# Designing a minibinder against RimM, one swap at a time

The target here is the ribosome maturation factor RimM from Negativicoccus succinicivorans, a protein that helps bacteria assemble the small ribosomal subunit. The binder is a 73-residue minibinder. Every structure, contact and binding effect below was computed by models rather than measured at the bench, so none of it should be taken as an experimental result.

Target sequence (RimM): MSTDMLVVGRIVAAHGVRGEVRLKPDTDRPEMLTALPHLYLGGNRYQIQSARFHKQMLIVQFKGITDRNAADALIGLWAELPREELPPRAQGQFYIVDLVGMEVVTESGTVLGTLQDVLQPGANDVFVVRGECEEILVPALKRVVSDIDLDAKRLTVTDEFWANYHEN

Starting design (binder): MRIFDSKNSFGGYEEELKKFSKEQLKKVLKIYKKFAKDEKFLKKYIDPPLNPKEYKKELEKIIKFVEKVIKKQ

The starting design opened with a short strand, residues 1 to 5, followed by helices. The strand ran alongside the target's stretch from Q93 to I96, with backbone hydrogen bonds between the two, and the binder's F4 faced a greasy patch that included the target's L99, F127 and I148. Helix 2 lay over the target's P121, A123 and L137. Helix 3 and the loop after it reached the target's P139, L141 and R143, while helix 4 touched the loop from P121 to N124.

Each swap was made on the best design so far and compared with it. I describe the old residue's job first, so you can guess the result before reading on.

## The strand: position 4

The first design carried F4Y. F4 sat mid-strand, sharing backbone hydrogen bonds with the target's F94 while its ring rested against L99, D125, F127, A140 and I148. The swap was predicted to leave binding about where it was, so F4 stayed. Y4 kept every one of those contacts, probably because tyrosine is phenylalanine plus one hydroxyl and offers much the same aromatic face.

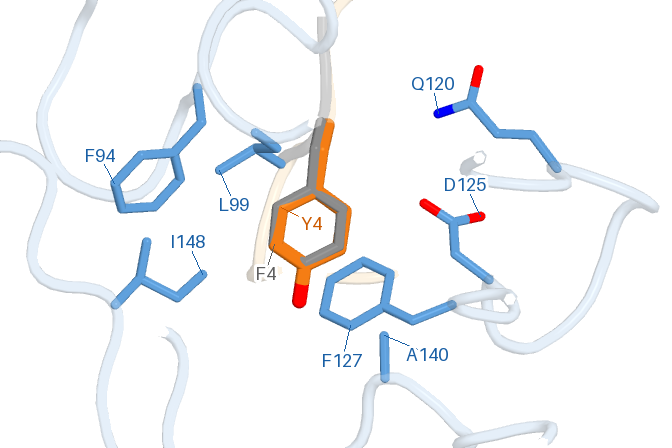
Close-up of F4Y, with the old side chain in gray, the new one in orange and target residues in blue, including F94, L99, F127 and I148. Throughout, dashed lines are the polar contacts of just the one model drawn; the discussion ignores those that don't recur across predictions.

The next design put a charge in the same spot: F4E, replacing the ring that lay among the target's L99, F127, A140 and I148. It was predicted to impair binding severely, and F4 stayed again. The model could not settle on a reliable placement for E4, so there are no new contacts to read. The likely problem is that a negatively charged side chain is a poor match for a mostly greasy patch.

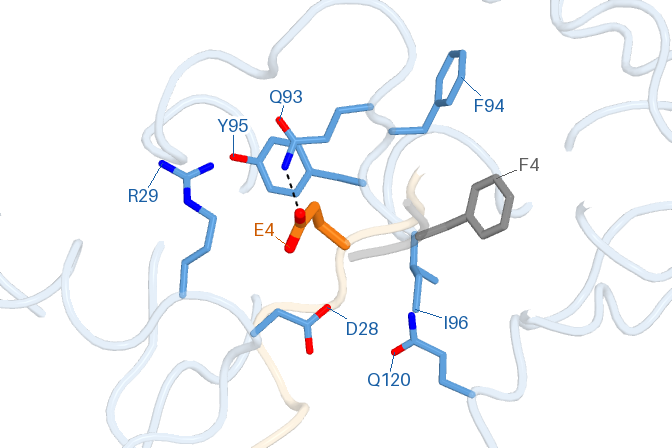
Close-up of F4E, showing target residues that include Q93, F94, Y95 and I96.

## Helix 3 and the loop after it: positions 47 and 41

D47A came next. D47, in the loop after helix 3, formed a salt bridge with the target's R143. Removing that side chain was expected to reduce affinity by a large margin, and D47 was retained. A47 only grazed R143. Alanine carries no charge, so the lost salt bridge is the likeliest reason, though binder residues Q24 and I62 also lost contacts with the target's D117 and P121.

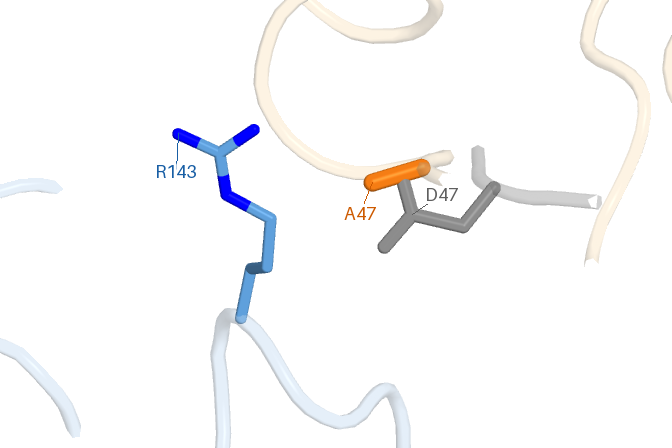
Close-up of D47A beside the target's R143.

One turn or so earlier, in helix 3, F41 rested against the target's P139 and L141. The swap was F41R, a long positive side chain in place of a ring. Predicted binding hardly moved, and F41 stayed in the best design so far. R41's side chain instead hydrogen-bonded to the backbone of the target's N168. Two binder neighbors moved onto the vacated surface, I31 touching P139 and F35 touching L141, which may have made up for the missing ring. Q24 and K44 each lost some contacts along the way.

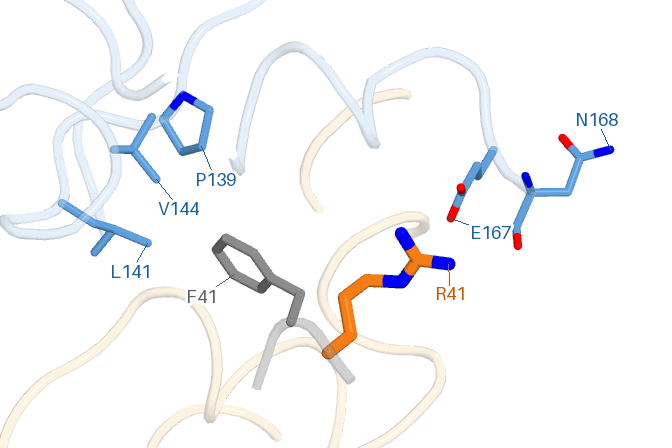
Close-up of F41R, with target residues P139, L141 and N168 among those drawn.

## The strand: position 3

I3 sat next to F4 on the strand. Its backbone hydrogen-bonded to the target's D28 and Q120, and its side chain lay against D28, R29, Q93 and Y95. The swap was I3K. This design was predicted to bind far worse, so I3 remained. K3 kept the backbone hydrogen bonds but touched only D28, and the binder's M1 lost its hydrogen bonds to the target's V7 and T27. A plausible reason is like charge: lysine is positive, and so is the nearby R29.

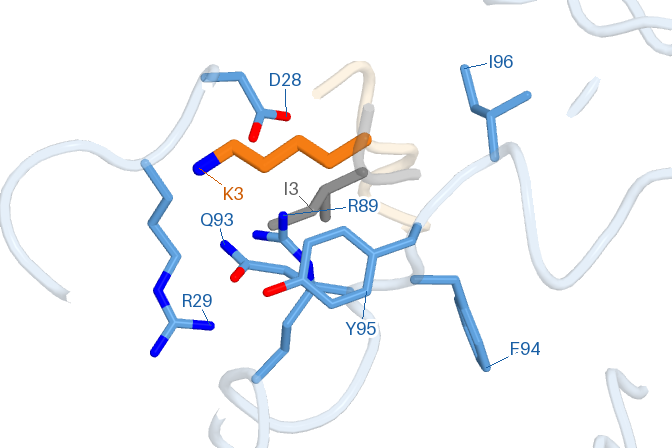
Close-up of I3K, with target residues D28, R29, R89 and Y95 among those drawn.

## Helix 2: positions 27, 35 and 34

K27 lay across the target's L119 and L137 and formed a salt bridge with E135. K27L gave up that charge for a greasy side chain. The predicted effect was neutral, and K27 was kept. L27 still covered L119, E135 and L137 and added V128, so extra greasy contact probably offset the lost salt bridge.

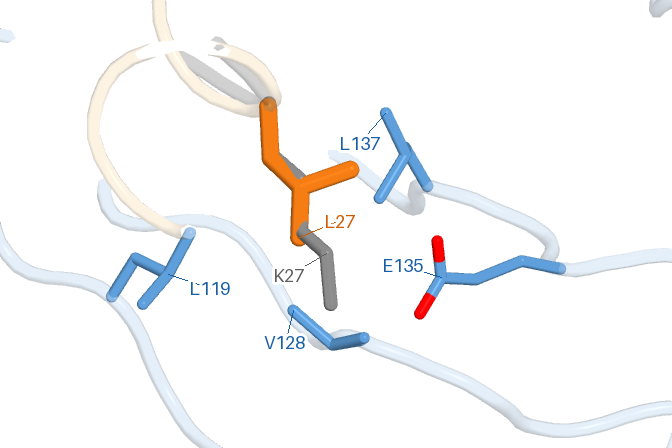
Close-up of K27L, showing the target's L119, V128, E135 and L137.

Two turns along the same helix, F35 rested against the target's N124 and P139. The swap was F35Q, an aromatic ring traded for a polar amide. This design was predicted to improve binding, and it became the best design so far, with Q35 carried into everything that followed. Q35 hydrogen-bonded to N124, a polar partner that a phenylalanine side chain cannot satisfy in that way, and this is the likely source of the gain. Meanwhile I31 picked up P139, while G11 lost its backbone hydrogen bonds with G122 and I62 its contact with P121.

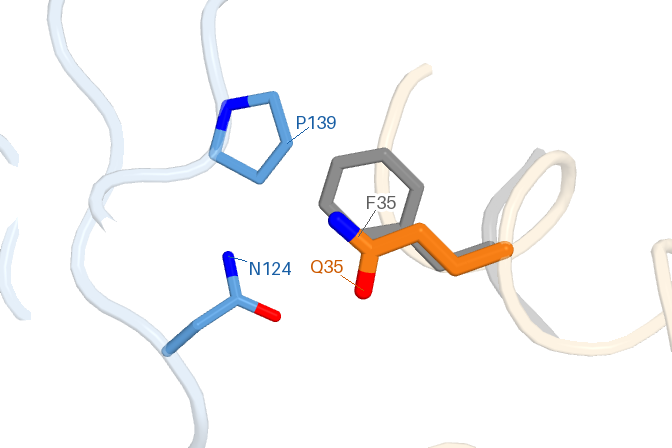
Close-up of F35Q beside the target's N124 and P139.

On that new background, K34L was tried. K34's side chain had hydrogen-bonded to the backbone of the target's Y165. Affinity was expected to stay about the same, and K34 was left in place. L34 made only a glancing contact with N168, and the binder's N8 lost a hydrogen bond to the backbone of A140. The lysine's hydrogen bond was probably worth little here.

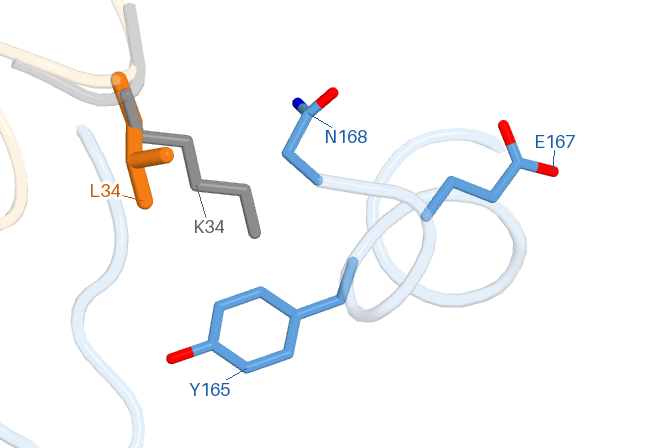
Close-up of K34L near the target's Y165, E167 and N168.

## Helix 3 and its loop: positions 46 and 41

I46, in the loop just after helix 3, touched the target's L141. I46L kept the greasy character and changed only the shape. No real difference in binding was predicted, and I46 stayed. L46 no longer rested on L141, but its backbone hydrogen-bonded to R143, and G11 regained its backbone hydrogen bonds with G122. Those gains may have balanced the lost contact.

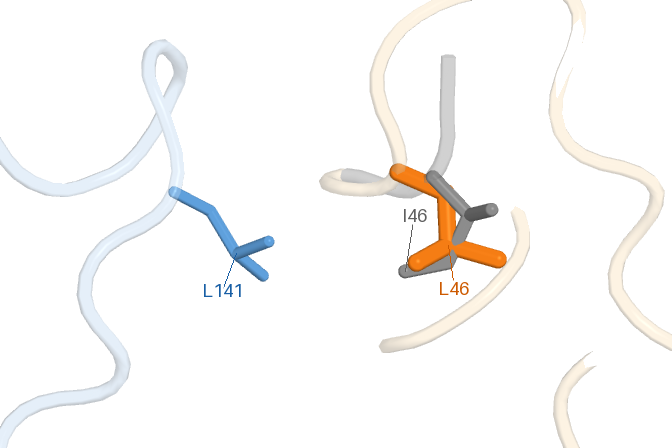
Close-up of I46L beside the target's L141.

F41R then came round a second time, now with Q35 beside it rather than F35. F41 still covered the target's P139 and L141. This time the swap was predicted to impair binding, and F41 was kept. R41 merely brushed N164. Y45 reached L141, but K44 lost its backbone hydrogen bond to R143 and Y55 its contact with N124. With F35 gone, there may have been less greasy side chain nearby to stand in for F41, which would fit both results.

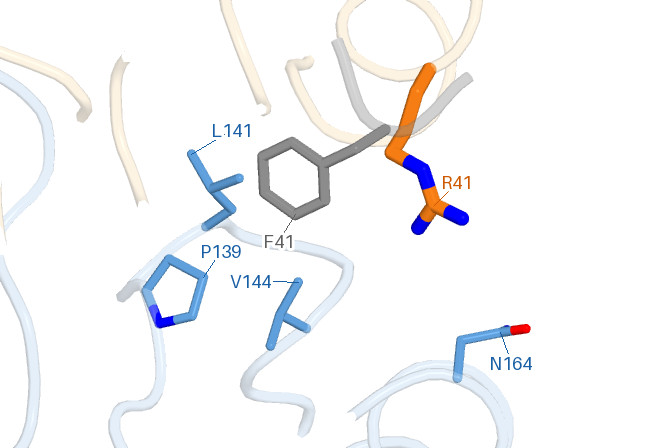
Close-up of F41R on the Q35 background, with the target's P139, L141, V144 and N164.

## The strand: positions 4 and 3

F4Y was also repeated on the Q35 background, where F4 held the same place against the target's L99, D125, F127, A140 and I148. Once more the predicted change was negligible, and F4 stayed. Y4 again reproduced the full set of contacts, in keeping with how alike the two rings are.

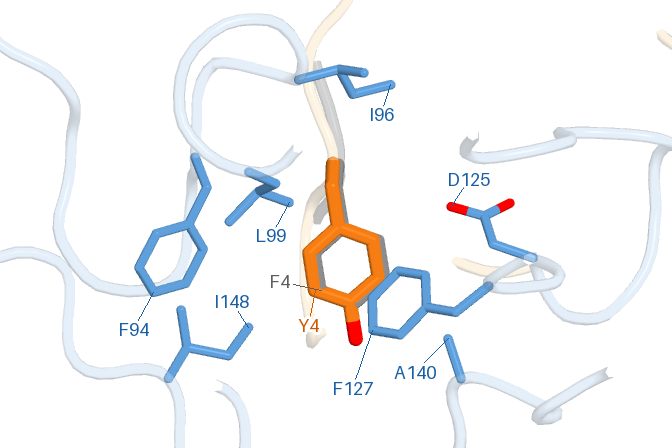
Close-up of F4Y on the Q35 background, with target residues F94, L99, F127 and I148 among those drawn.

Back at position 3, I3 still lay against the target's D28, R29, Q93 and Y95. The swap was I3E, a negative charge in place of isoleucine. The design was expected to enhance affinity, and it took over as the best design so far, carrying E3 together with Q35. E3 formed salt bridges with both R29 and R89 and kept the backbone hydrogen bonds to D28 and Q120. Opposite charges attract, which likely explains the gain and agrees with the poor result for lysine. The cost was D5's contact with Q93.

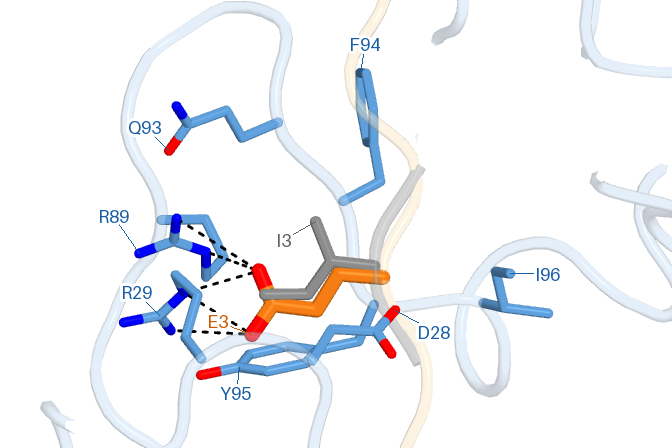
Close-up of I3E, with target residues R29, R89, Q93 and Y95 among those drawn.

E3W followed, replacing the residue that now bridged R29 and R89 with a large aromatic one. Binding was predicted to get worse, so E3 was retained. W3 lay against D28, R29, Q93 and Y95 and kept the backbone hydrogen bonds, but an uncharged ring cannot form salt bridges, and losing both is the probable reason.

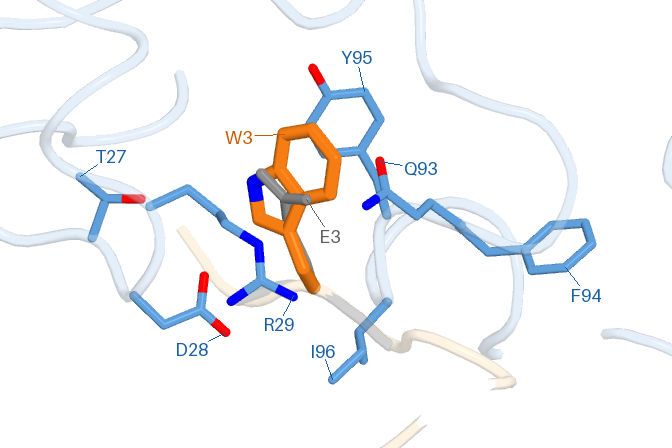
Close-up of E3W, with target residues D28, R29, Q93 and Y95 among those drawn.

Next door, F4L tested a greasy side chain without a ring, where F4 had reached L99, F127, A140 and I148 on the target. A steep loss of affinity was predicted, and F4 stayed. L4 held on to F94, L99, D125 and F127 but no longer reached A140 or I148, and S6 lost its backbone hydrogen bonds with G92. Leucine is smaller than phenylalanine and probably filled the patch less well.

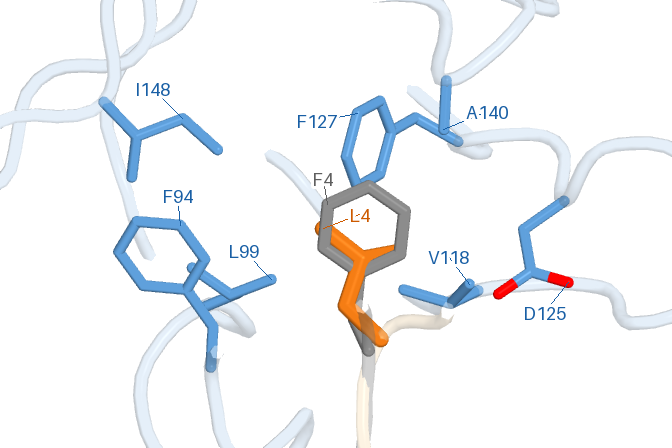
Close-up of F4L, with target residues L99, F127, A140 and I148 among those drawn.

## Helix 2: position 32

Y32 rested against the target's P121 and A123, and its side chain hydrogen-bonded to the backbone of A123 and N124. Y32L removed both the ring and the hydroxyl. The model expected a large drop in affinity, and Y32 was kept. L32 just skimmed A123, and F20 lost its contact with P121. Leucine has no polar group to replace those hydrogen bonds, which likely accounts for much of the drop.

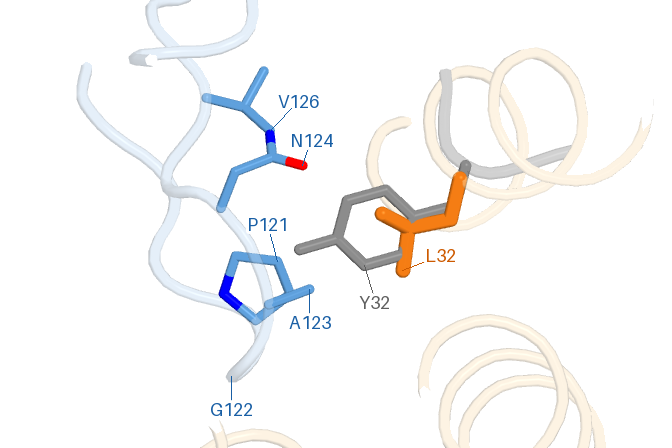
Close-up of Y32L, with target residues P121, A123 and N124 among those drawn.

## The loops: positions 9 and 20

S9, in the loop after the strand, had only a faint contact with the target's G122. S9Q offered a longer polar side chain. It was predicted to make no meaningful difference, and S9 stayed. Q9 reached toward G122, A123, N124 and L141, but only lightly, while N8 lost its hydrogen bond to the backbone of A140. Contacts that slight probably add little.

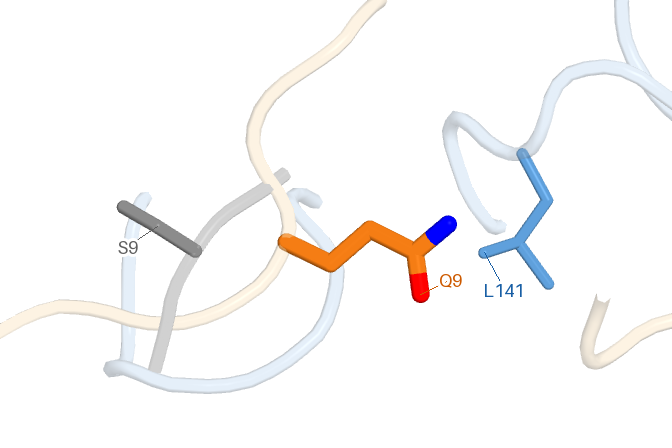
Close-up of S9Q near the target's L141.

F20, in the loop before helix 2, covered the target's L119 and P121. The swap was F20W, one aromatic for a larger one. Predicted binding was level with the best design so far, and F20 remained. W20 added Q120 to the same two contacts, but Q24 lost its hydrogen bond to D117 and its contact with L119. The gains and losses may simply have cancelled.

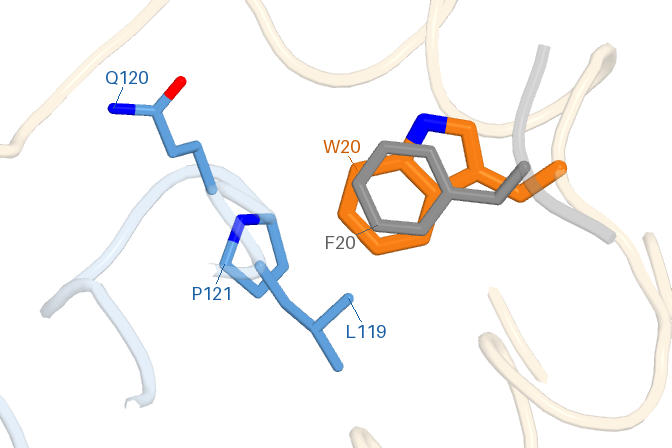
Close-up of F20W beside the target's L119, Q120 and P121.

## The final design

The best design overall was the starting design with two swaps, F35Q and I3E, and it was predicted to bind better than the start.

Final design (binder): MREFDSKNSFGGYEEELKKFSKEQLKKVLKIYKKQAKDEKFLKKYIDPPLNPKEYKKELEKIIKFVEKVIKKQ

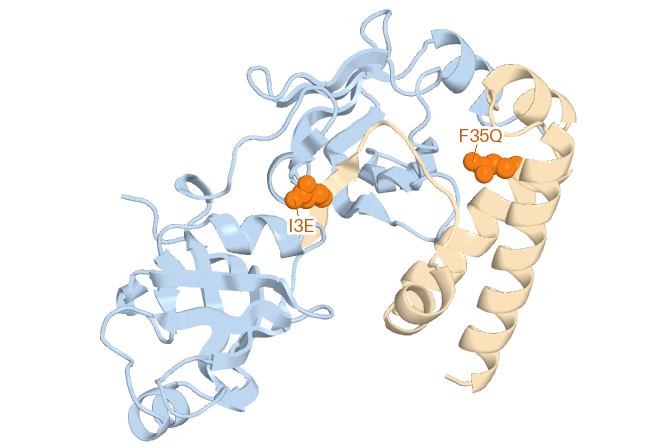
The whole final complex, with the target in pale blue, the binder in pale orange and the side chains that differ from the start shown as orange spheres.

## What this target wants from a binder

The predictions favor a strand along the target's Q93 to I96 with an aromatic ring at position 4. Phenylalanine and tyrosine were interchangeable there, while leucine and glutamate were both costly. Position 3 faces the target's R29 and R89 and favors a negative charge. Glutamate beat isoleucine and tryptophan, and lysine was the one to avoid.

On helix 2, the model favors keeping tyrosine at position 32, where it can both cover P121 and A123 and hydrogen-bond to the backbone beside them. At position 35, facing N124, polar glutamine was preferred to phenylalanine. After helix 3, an acid at position 47 appears to matter for pairing with R143, though the alanine swap disturbed other contacts too. Position 41 depends on its surroundings: arginine was tolerated beside F35 but not beside Q35, so a greasy ring over P139 and L141 is the safer choice with glutamine at 35.

The single swaps tried at positions 9, 20, 27, 34 and 46 changed little, so these look like more forgiving places to vary. The salt bridges from R2 to D117 and from K44 to E160 were never tested directly, and their worth remains open.